Client: The target is a DUF6795 domain-containing protein from Cellvibrionales, possibly just one domain of it. Its sequence is: MSIAELGRSSVFSAVEVVLTRGGEPVVGAEVTRVSEWQKQQTEKAVTDSEGKFSFPALFENSLAGVLPFTEFVASQQILVQVGVESFEIWVNGKRSPKNNSELGGVPIKLSCELNEDVRLVENFGSLLVTNCRW

The starting design is an 80-residue minibinder: SDGLFDDAEELFEEMFPGAPDAIKKLFRYAVKRAREDFREEFGDDDDRASQFRFFERYTRRRFSKYLSREDFERFIRELQ

Predicted structure:
């Protein structure tokens, strides 16, 4: 039984990312995760020597007066800053409160190449714009 | 010509200024892809009615889930 099934909603599931540019690890880049269901939350990370970063799963309880049968939409963004350049590697409207629903129930483990253009991914029941692969 | 598609971007910002930033970005990307797919299928057809029929079908399938039914239908009505 997931945390979401115990009365909490998954706003942005845990992510693990390997970030590359031209096939090389992007080291020391500032990464910002922005999430919003009932309130906006911002988290920061820095890529390590292998170009890796991660964020833990983010959950929220329903606010008083929010009915459980209203449609769930949680907005999600992951932004990478390399010097003066900014990249949006993940923009999504999460449509299910279930943990890991973003990619159909599997953990979010991504390889993201900054030189790739973003594409539209819609086969998981939401509208996801990303240049990442899994 | 991209007149209908430009109008859609402008109208969305006017009607829904309080939408979350990610939702606004998703809408702009949806319009960009609709414009590209329309041009691929119909070339430089600048007939507004043709653009609108394509755009409405495209966004209803892909984006309508991010607005209430009432808001989406109002947006489509105002765009037409």
């Amino acid at each position: 039984m997931s945390i979401a099934e115990l009365g909490r909603s998954s706003v942005f599931s845990a992510v693990e990312v390997v970030l590359t540019r031209g096939g090389e690890p992007v080291v020391g880049a500032e990464v910002t995760r922005v999430s919003e269901w009932q309130k906006q939350q911002t988290e920061k990370a820095v890529t390590d020597s292998e170009g890796k970063f991660s964020f833990p799963a983010l959950f929220e309880n329903s606010l008083a007066g929010v009915l459980p049968f209203t449609e769930f939409v949680a907005s999600q963004q992951i932004l990478v800053q390399v010097g003066v350049e900014s990249f949006e590697i993940w923009v999504n409207g999460k449509r299910s409160p279930k943990n890991n629903s973003e990619l159909g129930g599997v953990p979010i483990k991504l390889s993201c190449e900054l030189n790739e253009d973003v594409r539209l991914v819609e086969n998981f029941g939401s509208l996801l714009v990303t240049n990442c692969r899994w | 010509s991209d007149g209908l598609f430009d109008d859609a971007e402008e109208l969305f910002e006017e009607m829904f200024p309080g939408a979350p930033d990610a939702i606004k970005k998703l809408f702009r990307y949806a319009v960009k892809r609709a414009r590209e797919d329309f041009r691929e299928e119909f070339g430089d057809d600048d007939d507004r009615a043709s653009q609108f029929r394509f755009f409405e079908r495209y966004t209803r399938r892909r984006f309508s889930k991010y607005l209430s039914r009432e808001d989406f239908e109002r947006f489509i009505r105002e765009l037409q």

Which site does it cover?

Consultant: Its second and third helices lie across the target's strands and neighbouring loops. Target Val73, Val91, Leu120, Leu127 and Val129 offer a hydrophobic surface, bordered by polar Ser75 and Gln77 and charged Glu88, Arg95 and Glu122. All structures and effects on binding here are computed, not measured.

Client: The first variant is p.Ala22Asn/p.Tyr66Thr. Binder Ala22 rests against target Ser75 and Gln77. Tyr66 contacts target Val73, Gly93, Arg95 and Leu127, hydrogen-bonding to the Gly93 and Leu127 backbone.

Consultant: Predicted affinity falls sharply, and the binder has no reliable placement. Threonine is probably too short to replace the ring and its hydrogen bonds, though Asn22 may contribute.

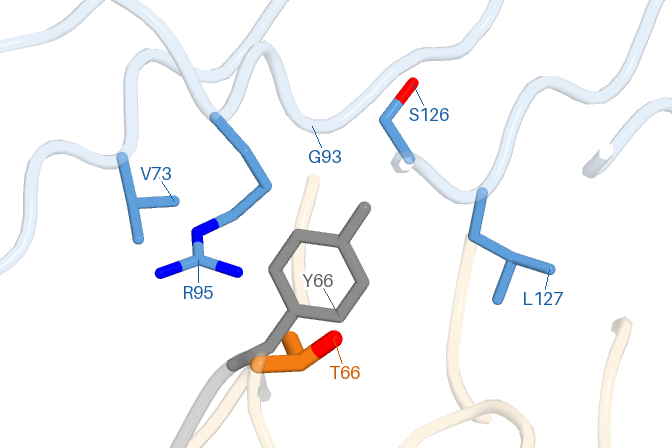
Binder p.Tyr66Thr, overlaid on the earlier pose, near target Val73, Gly93, Arg95 and Leu127, with the old side chain gray, the new orange and target residues blue. In every panel, a dashed line is a polar contact in that particular model; the text goes by what most predictions agree on, which may be fewer bonds.

Client: What about p.Arg33Lys/p.Lys65Gly? Arg33 grazes target Leu120, and Lys65 lies against target Arg95.

Consultant: This variant is predicted to bind more tightly and becomes the running best. Lys33 settles against Leu120, while Gly65 only skims target Glu71, Val73 and Arg95. Removing a positive charge beside Arg95 may help, as may the new packing.

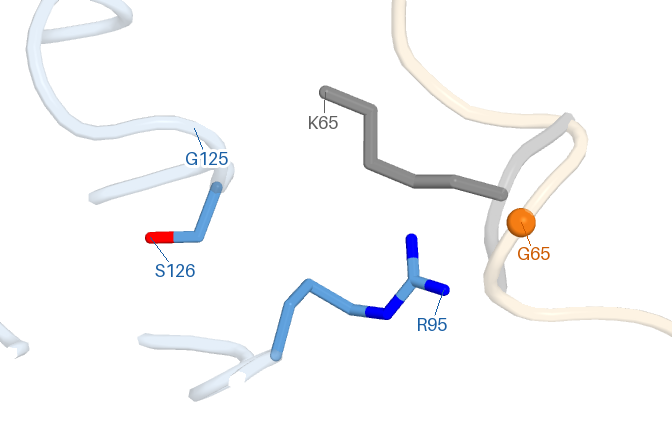
Binder p.Lys65Gly near target Arg95, Gly125 and Ser126.

Client: Next is p.Ala22Leu/p.Leu26Tyr. Ala22 meets target Ser75 and Gln77, and Leu26 nestles against target Val91, Asn92 and Leu127.

Consultant: It is predicted to bind much more weakly, with no dependable docking. Both side chains grow where the helix already meets the target, so crowding is plausible.

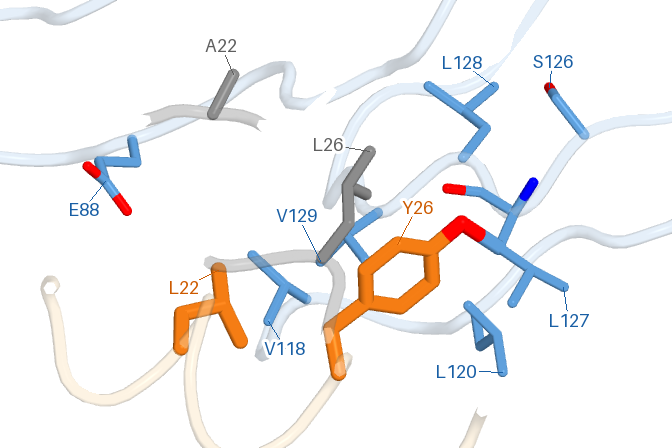
Binder p.Ala22Leu/p.Leu26Tyr with target Glu88, Leu120, Leu127 and Val129.

Client: And p.Asp21Asn/p.Leu26Tyr/p.Tyr29Trp? Asp21 brushes target Gln77, Leu26 has those same partners, and Tyr29 covers target Val118 and Val129.

Consultant: Predicted affinity drops steeply, and the binding position is again unresolved. Tyr26 is common to this variant and the previous one, suggesting a poor fit for its polar-tipped ring, but it never appears alone.

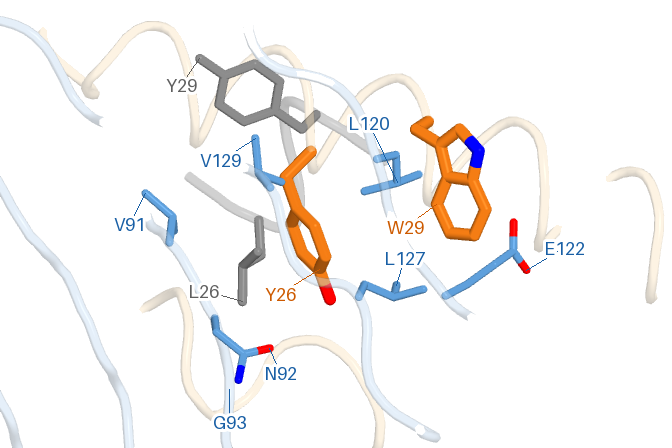
Binder p.Leu26Tyr/p.Tyr29Trp with target Val91, Asn92, Leu127 and Val129.

Client: How does p.Tyr29Ala/p.Ala49Glu fare? Tyr29 lies over target Val118 and Val129, while Ala49 has no lasting partner on the target.

Consultant: Predicted affinity rises, making this the running best. Ala29 just reaches target Leu120 and Val129, and Glu49 stays clear. Binder Asp21 takes over from Lys25 in hydrogen-bonding to target Gln77, though it now sits near the like charge of target Glu88. Perhaps losing the ring lets the helix seat better; the contacts don't settle it.

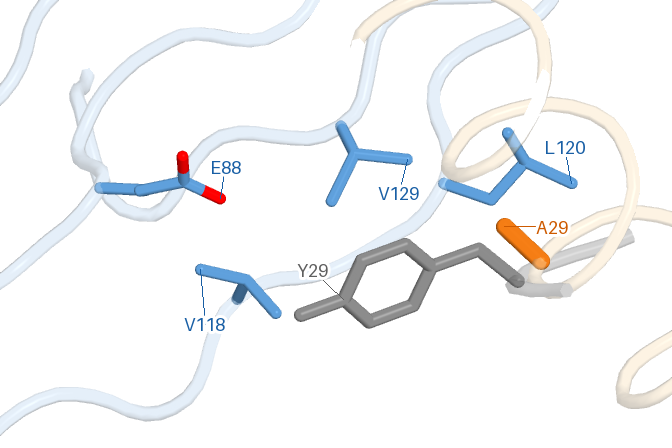
Binder p.Tyr29Ala near target Val118, Leu120 and Val129.

Client: Then p.Lys33Gln/p.Tyr66Asp. Lys33 leans on target Leu120, and Tyr66 has its ring contacts and its bonds to the target backbone.

Consultant: The variant is predicted to bind more weakly. Gln33 keeps the Leu120 contact, while Asp66 trades tyrosine's interactions for a salt bridge with target Arg95. An exposed ion pair probably cannot repay the lost packing and hydrogen bonds.

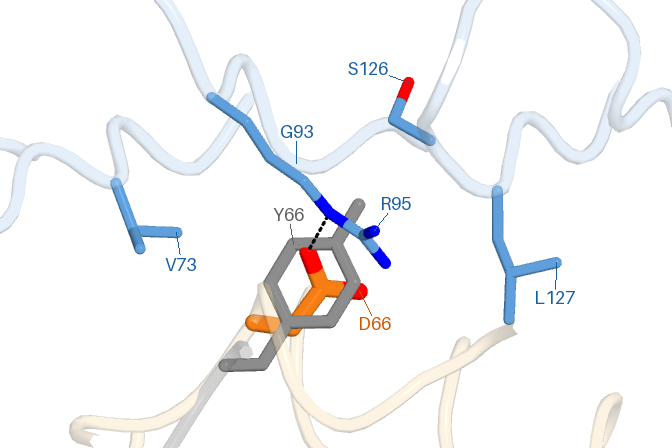
Binder p.Tyr66Asp near target Gly93, Arg95 and Leu127.

Client: What of p.Lys25Gly/p.Ala29Met/p.Phe63Leu? Lys25 forms a salt bridge with target Glu88, Ala29 skims target Leu120 and Val129, and Phe63 rests on target Leu127.

Consultant: There is a large fall in predicted affinity. Met29 does lie against Leu120 and Val129, but Gly25 loses the salt bridge, Leu63 hardly reaches Leu127, and binder Asp21 lets go of target Gln77. Those losses likely outweigh the added packing, and glycine may also loosen the helix.

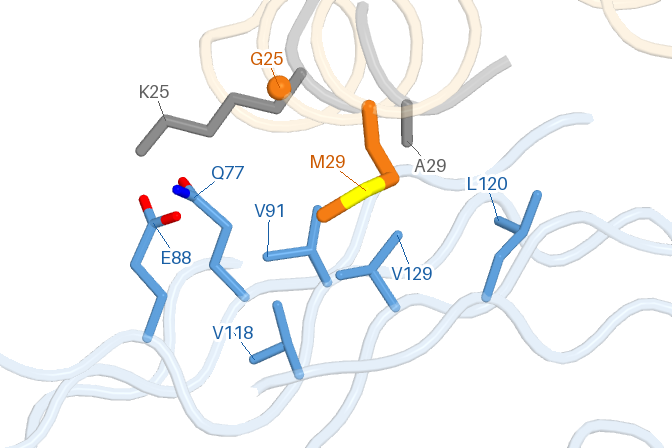
Binder p.Lys25Gly/p.Ala29Met with target Gln77, Glu88, Leu120 and Val129.

Client: Consider p.Ala22Leu/p.Tyr66Phe. Ala22 sits against target Ser75 and Gln77, and Tyr66 bonds to the backbone of target Gly93 and Leu127.

Consultant: Modelled binding is far weaker, and no trustworthy arrangement emerges. Phenylalanine lacks the hydroxyl for such bonds, and leucine may again be too large at position 22.

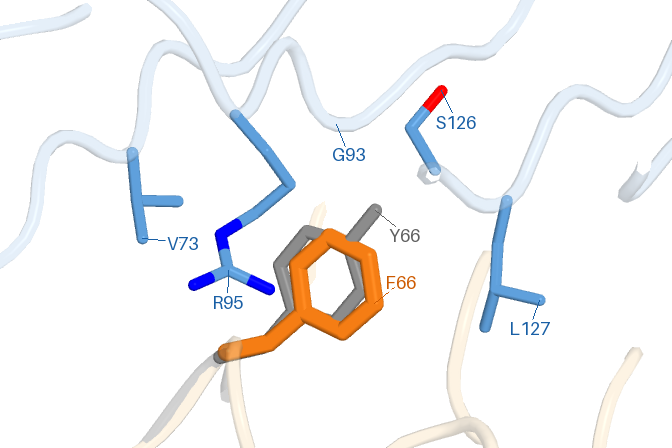
Binder p.Tyr66Phe, overlaid on the earlier pose, near target Val73, Gly93 and Leu127.

Client: And p.Ala29Gly/p.Lys33Arg/p.Thr59Ser? Ala29 lightly meets target Leu120 and Val129, Lys33 contacts Leu120, and Thr59 makes no consistent target contact.

Consultant: This one is predicted to bind far more weakly, leaving its placement uncertain. Glycine could destabilize the second helix, and Arg33 undoes a substitution carried forward earlier. Their shares cannot be separated from that of Ser59.

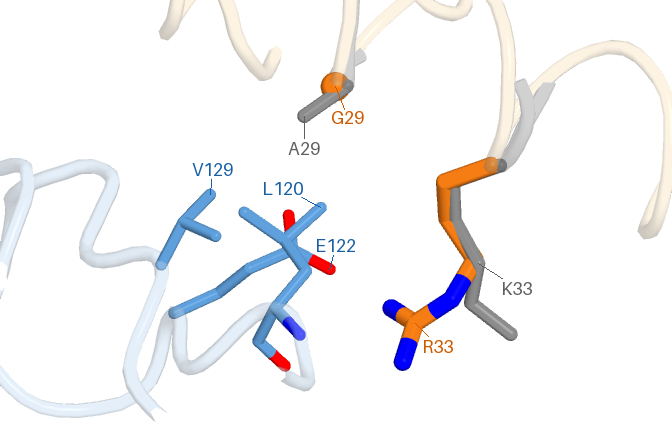
Binder p.Ala29Gly/p.Lys33Arg, overlaid on the earlier pose, with target Leu120, Glu122 and Val129.

Client: Next comes p.Gly65Tyr/p.Tyr66Ile. Gly65 grazes target Glu71, Val73 and Arg95, while Tyr66 spans target Val73, Gly93, Arg95 and Leu127.

Consultant: Predicted affinity falls a long way. Tyr65 lies along target Gly125, Ser126 and Leu127, and Ile66 keeps only Leu127, without the hydrogen bonds. A tyrosine one position earlier apparently points the wrong way to stand in.

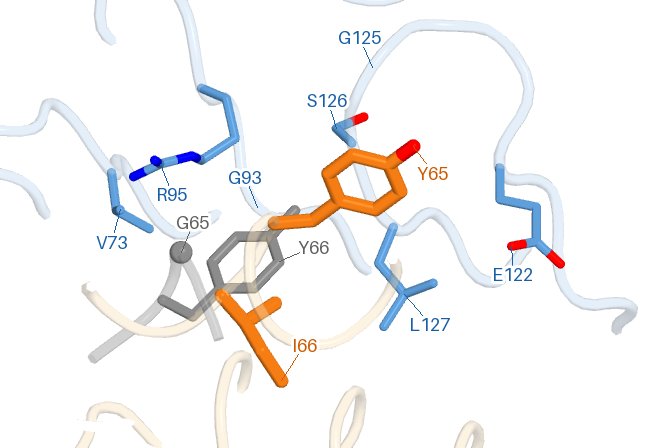
Binder p.Gly65Tyr/p.Tyr66Ile with target Gly93, Arg95, Gly125, Ser126 and Leu127.

Client: What happens with p.Lys33Met/p.Tyr66Ile? Lys33 touches target Leu120, and Tyr66 occupies its place by target Gly93 and Leu127.

Consultant: Binding is again predicted to be much weaker. Met33 preserves the Leu120 contact, and Ile66 once more reaches only Leu127. The shared isoleucine is the likelier cause, suggesting that hydrophobicity alone is insufficient there.

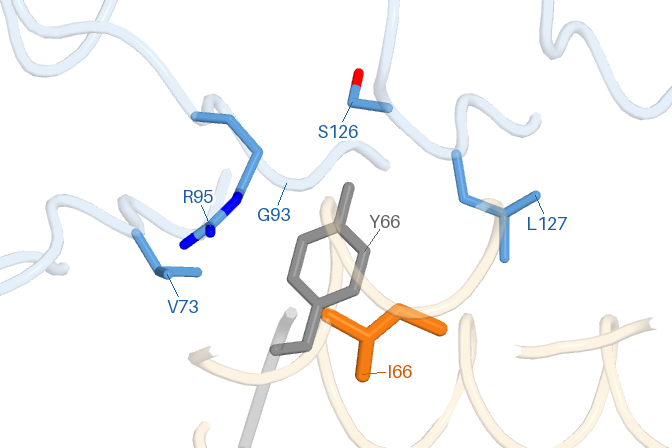
Binder p.Tyr66Ile near target Val73, Gly93, Arg95 and Leu127.

Client: And p.Ile23Gln/p.Arg62Lys? Ile23 rests on target Ser75, and Arg62 pairs with target Glu122.

Consultant: Predicted affinity is essentially unchanged, so the running best stands. Gln23 leaves the interface, Lys62 retains the salt bridge, and binder Tyr58 gains a hydrogen bond to Glu122. Either positive side chain seems to serve, and the Ile23 contact looks dispensable.

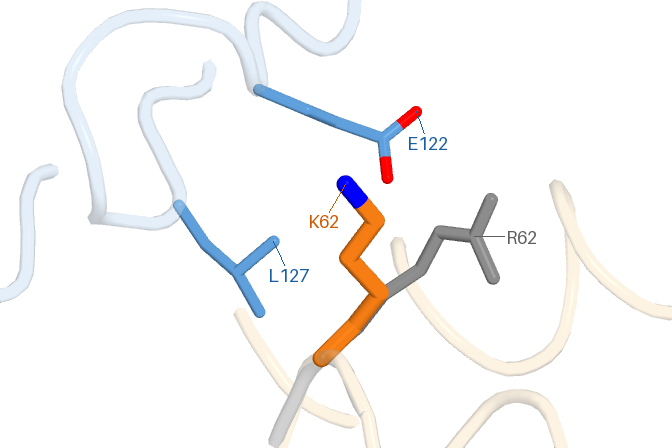
Binder p.Arg62Lys near target Glu122 and Leu127.

Client: How about p.Asp21Leu/p.Phe63Tyr? Asp21 hydrogen-bonds to target Gln77 close to target Glu88, and Phe63 lies on target Leu127.

Consultant: Predicted affinity falls. Leu21 and Tyr63 only brush Gln77 and Leu127, respectively, and binder Ala22 loses target Ser75. Relieving the charge repulsion apparently doesn't make up for the missing hydrogen bond and looser packing.

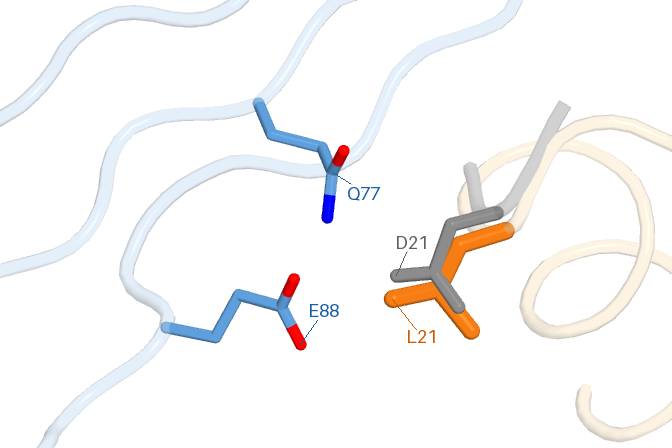
Binder p.Asp21Leu near target Gln77 and Glu88.

Client: Then p.Gly65Gln/p.Tyr66Phe. Gly65 is in glancing contact with target Glu71, Val73 and Arg95, and Tyr66 bonds to the backbone of target Gly93 and Leu127.

Consultant: It is predicted to bind more weakly. Gln65 lies against Arg95, and Phe66 retains all the ring's packing partners but not the hydrogen bonds. That suggests the hydroxyl matters, provided Gln65 is harmless.

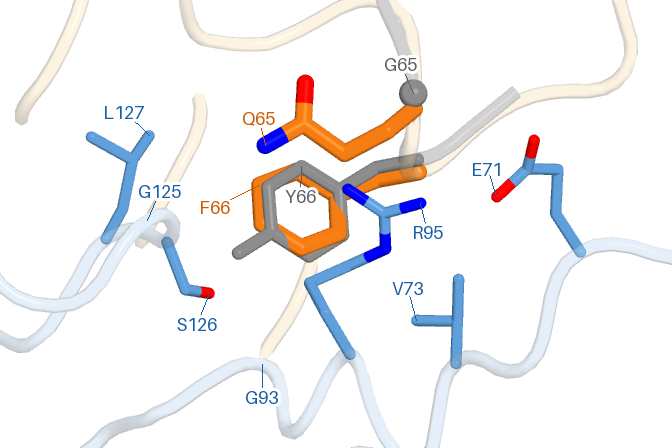
Binder p.Gly65Gln/p.Tyr66Phe with target Val73, Gly93, Arg95 and Leu127.

Client: What about p.Ala22Val/p.Gly65Gln? Ala22 meets target Ser75 and Gln77, and Gly65 has those same light contacts.

Consultant: Predicted affinity holds about level, and the running best stays. Val22 adds target Val91 and Gln65 hydrogen-bonds to target Arg95, while binder Ile23 and Leu26 lose target Ser75 and Asn92, respectively. Valine seems small enough to fit. Gln65 also looks tolerated, which points to the missing hydroxyl in the previous variant.

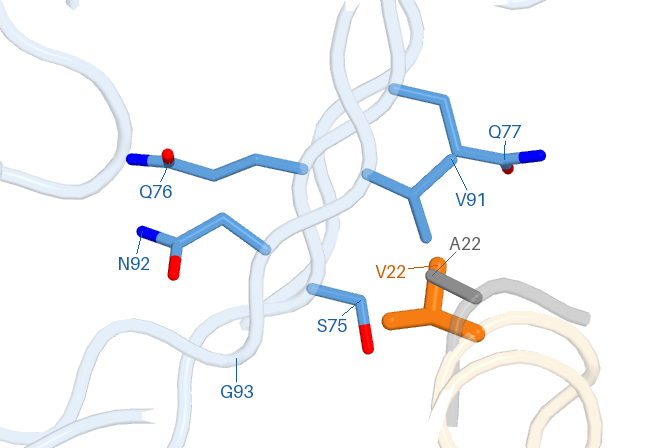
Binder p.Ala22Val near target Ser75, Gln77 and Val91.

Client: And p.Glu9Val/p.Pro20Ser/p.Ala30Leu? Glu9 has no stable target contact, Pro20 skims target Glu36 and Ser75, and Ala30 just reaches target Leu127.

Consultant: The variant is predicted to bind more tightly and takes over as the running best. Ser20 hydrogen-bonds to Ser75 from its loop, Leu30 presses against Leu127, and Val9 stays off the interface. Binder Leu26 also gains target Leu128, while Ile23 leaves Ser75. A hydroxyl at the polar rim and a larger hydrophobe at the centre both make sense, but neither is isolated.

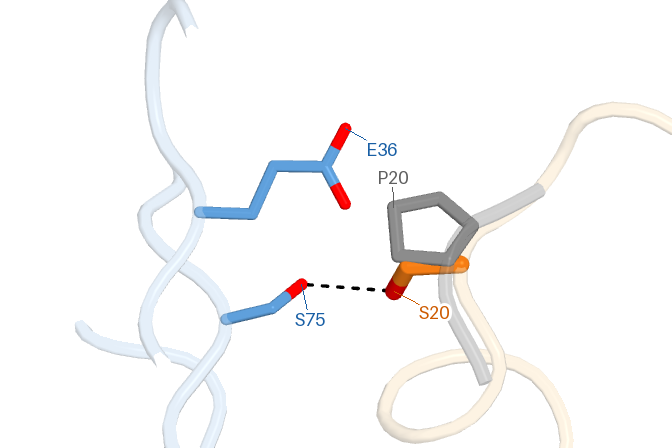
Binder p.Pro20Ser near target Glu36 and Ser75.

Client: How does p.Ala22Gly/p.Tyr66Leu do? Ala22 now rests on target Gln77, and Tyr66 retains its usual contacts and backbone bonds.

Consultant: Predicted affinity declines. Gly22 only grazes target Ser75, Gln77 and Val91. Leu66 touches target Gly93 and Arg95 but loses Val73, Leu127 and the hydrogen bonds. Thinner contact at both positions is the likely reason.

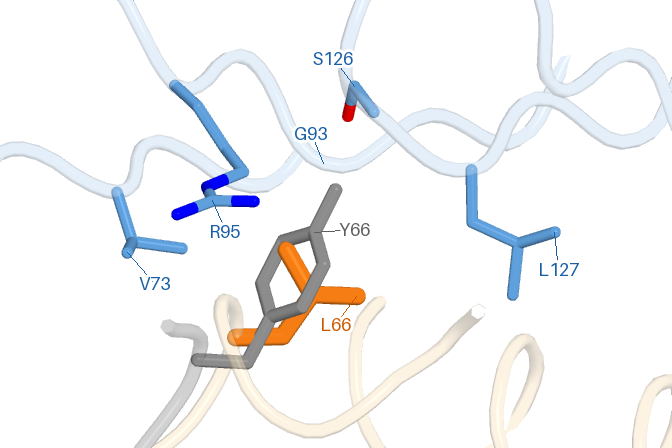
Binder p.Tyr66Leu near target Val73, Gly93, Arg95 and Leu127.

Client: Which design is best overall?

Consultant: The one carrying p.Glu9Val/p.Pro20Ser/p.Tyr29Ala/p.Ala30Leu/p.Arg33Lys/p.Ala49Glu/p.Lys65Gly. It is predicted to bind much more tightly than the starting design, with a confidently modelled interface. Its sequence is: SDGLFDDAVELFEEMFPGASDAIKKLFRALVKKAREDFREEFGDDDDRESQFRFFERYTRRRFSGYLSREDFERFIRELQ

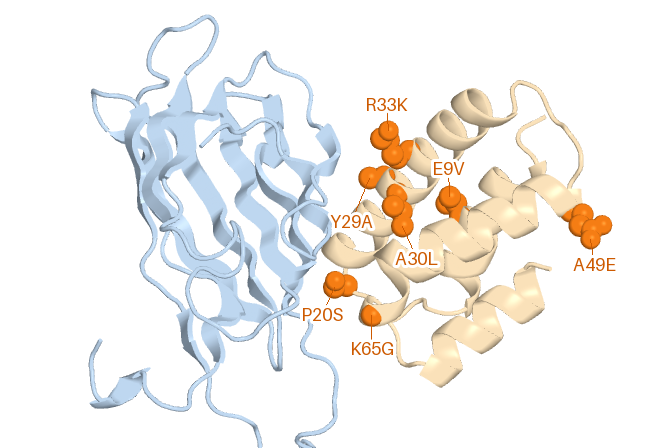
The whole final complex, with the target pale blue, the binder pale orange and side chains that differ from the start as orange spheres.

Client: So what does this target want from a binder?

Consultant: The predictions favor tyrosine at binder position 66, offering both a ring and hydrogen bonds to the backbone of target Gly93 and Leu127. Every variant replacing it has lower predicted affinity, although each carries another substitution too. They also favor hydrophobic Leu26, Leu30 and Phe63 gathered around target Leu127, with Lys33 against target Leu120.

At the rim, they favor binder Ser20 and Asp21 as hydrogen-bond partners for target Ser75 and Gln77, Lys25 opposite target Glu88, and arginine or lysine at 62 opposite target Glu122. Binder position 22 suits alanine or valine, 29 suits alanine, and 65 accepts glycine or glutamine.

The choices to avoid, judging from combined substitutions, are leucine or asparagine at 22, tyrosine at 26, glycine within the second helix, and probably a positive charge at 65 beside target Arg95.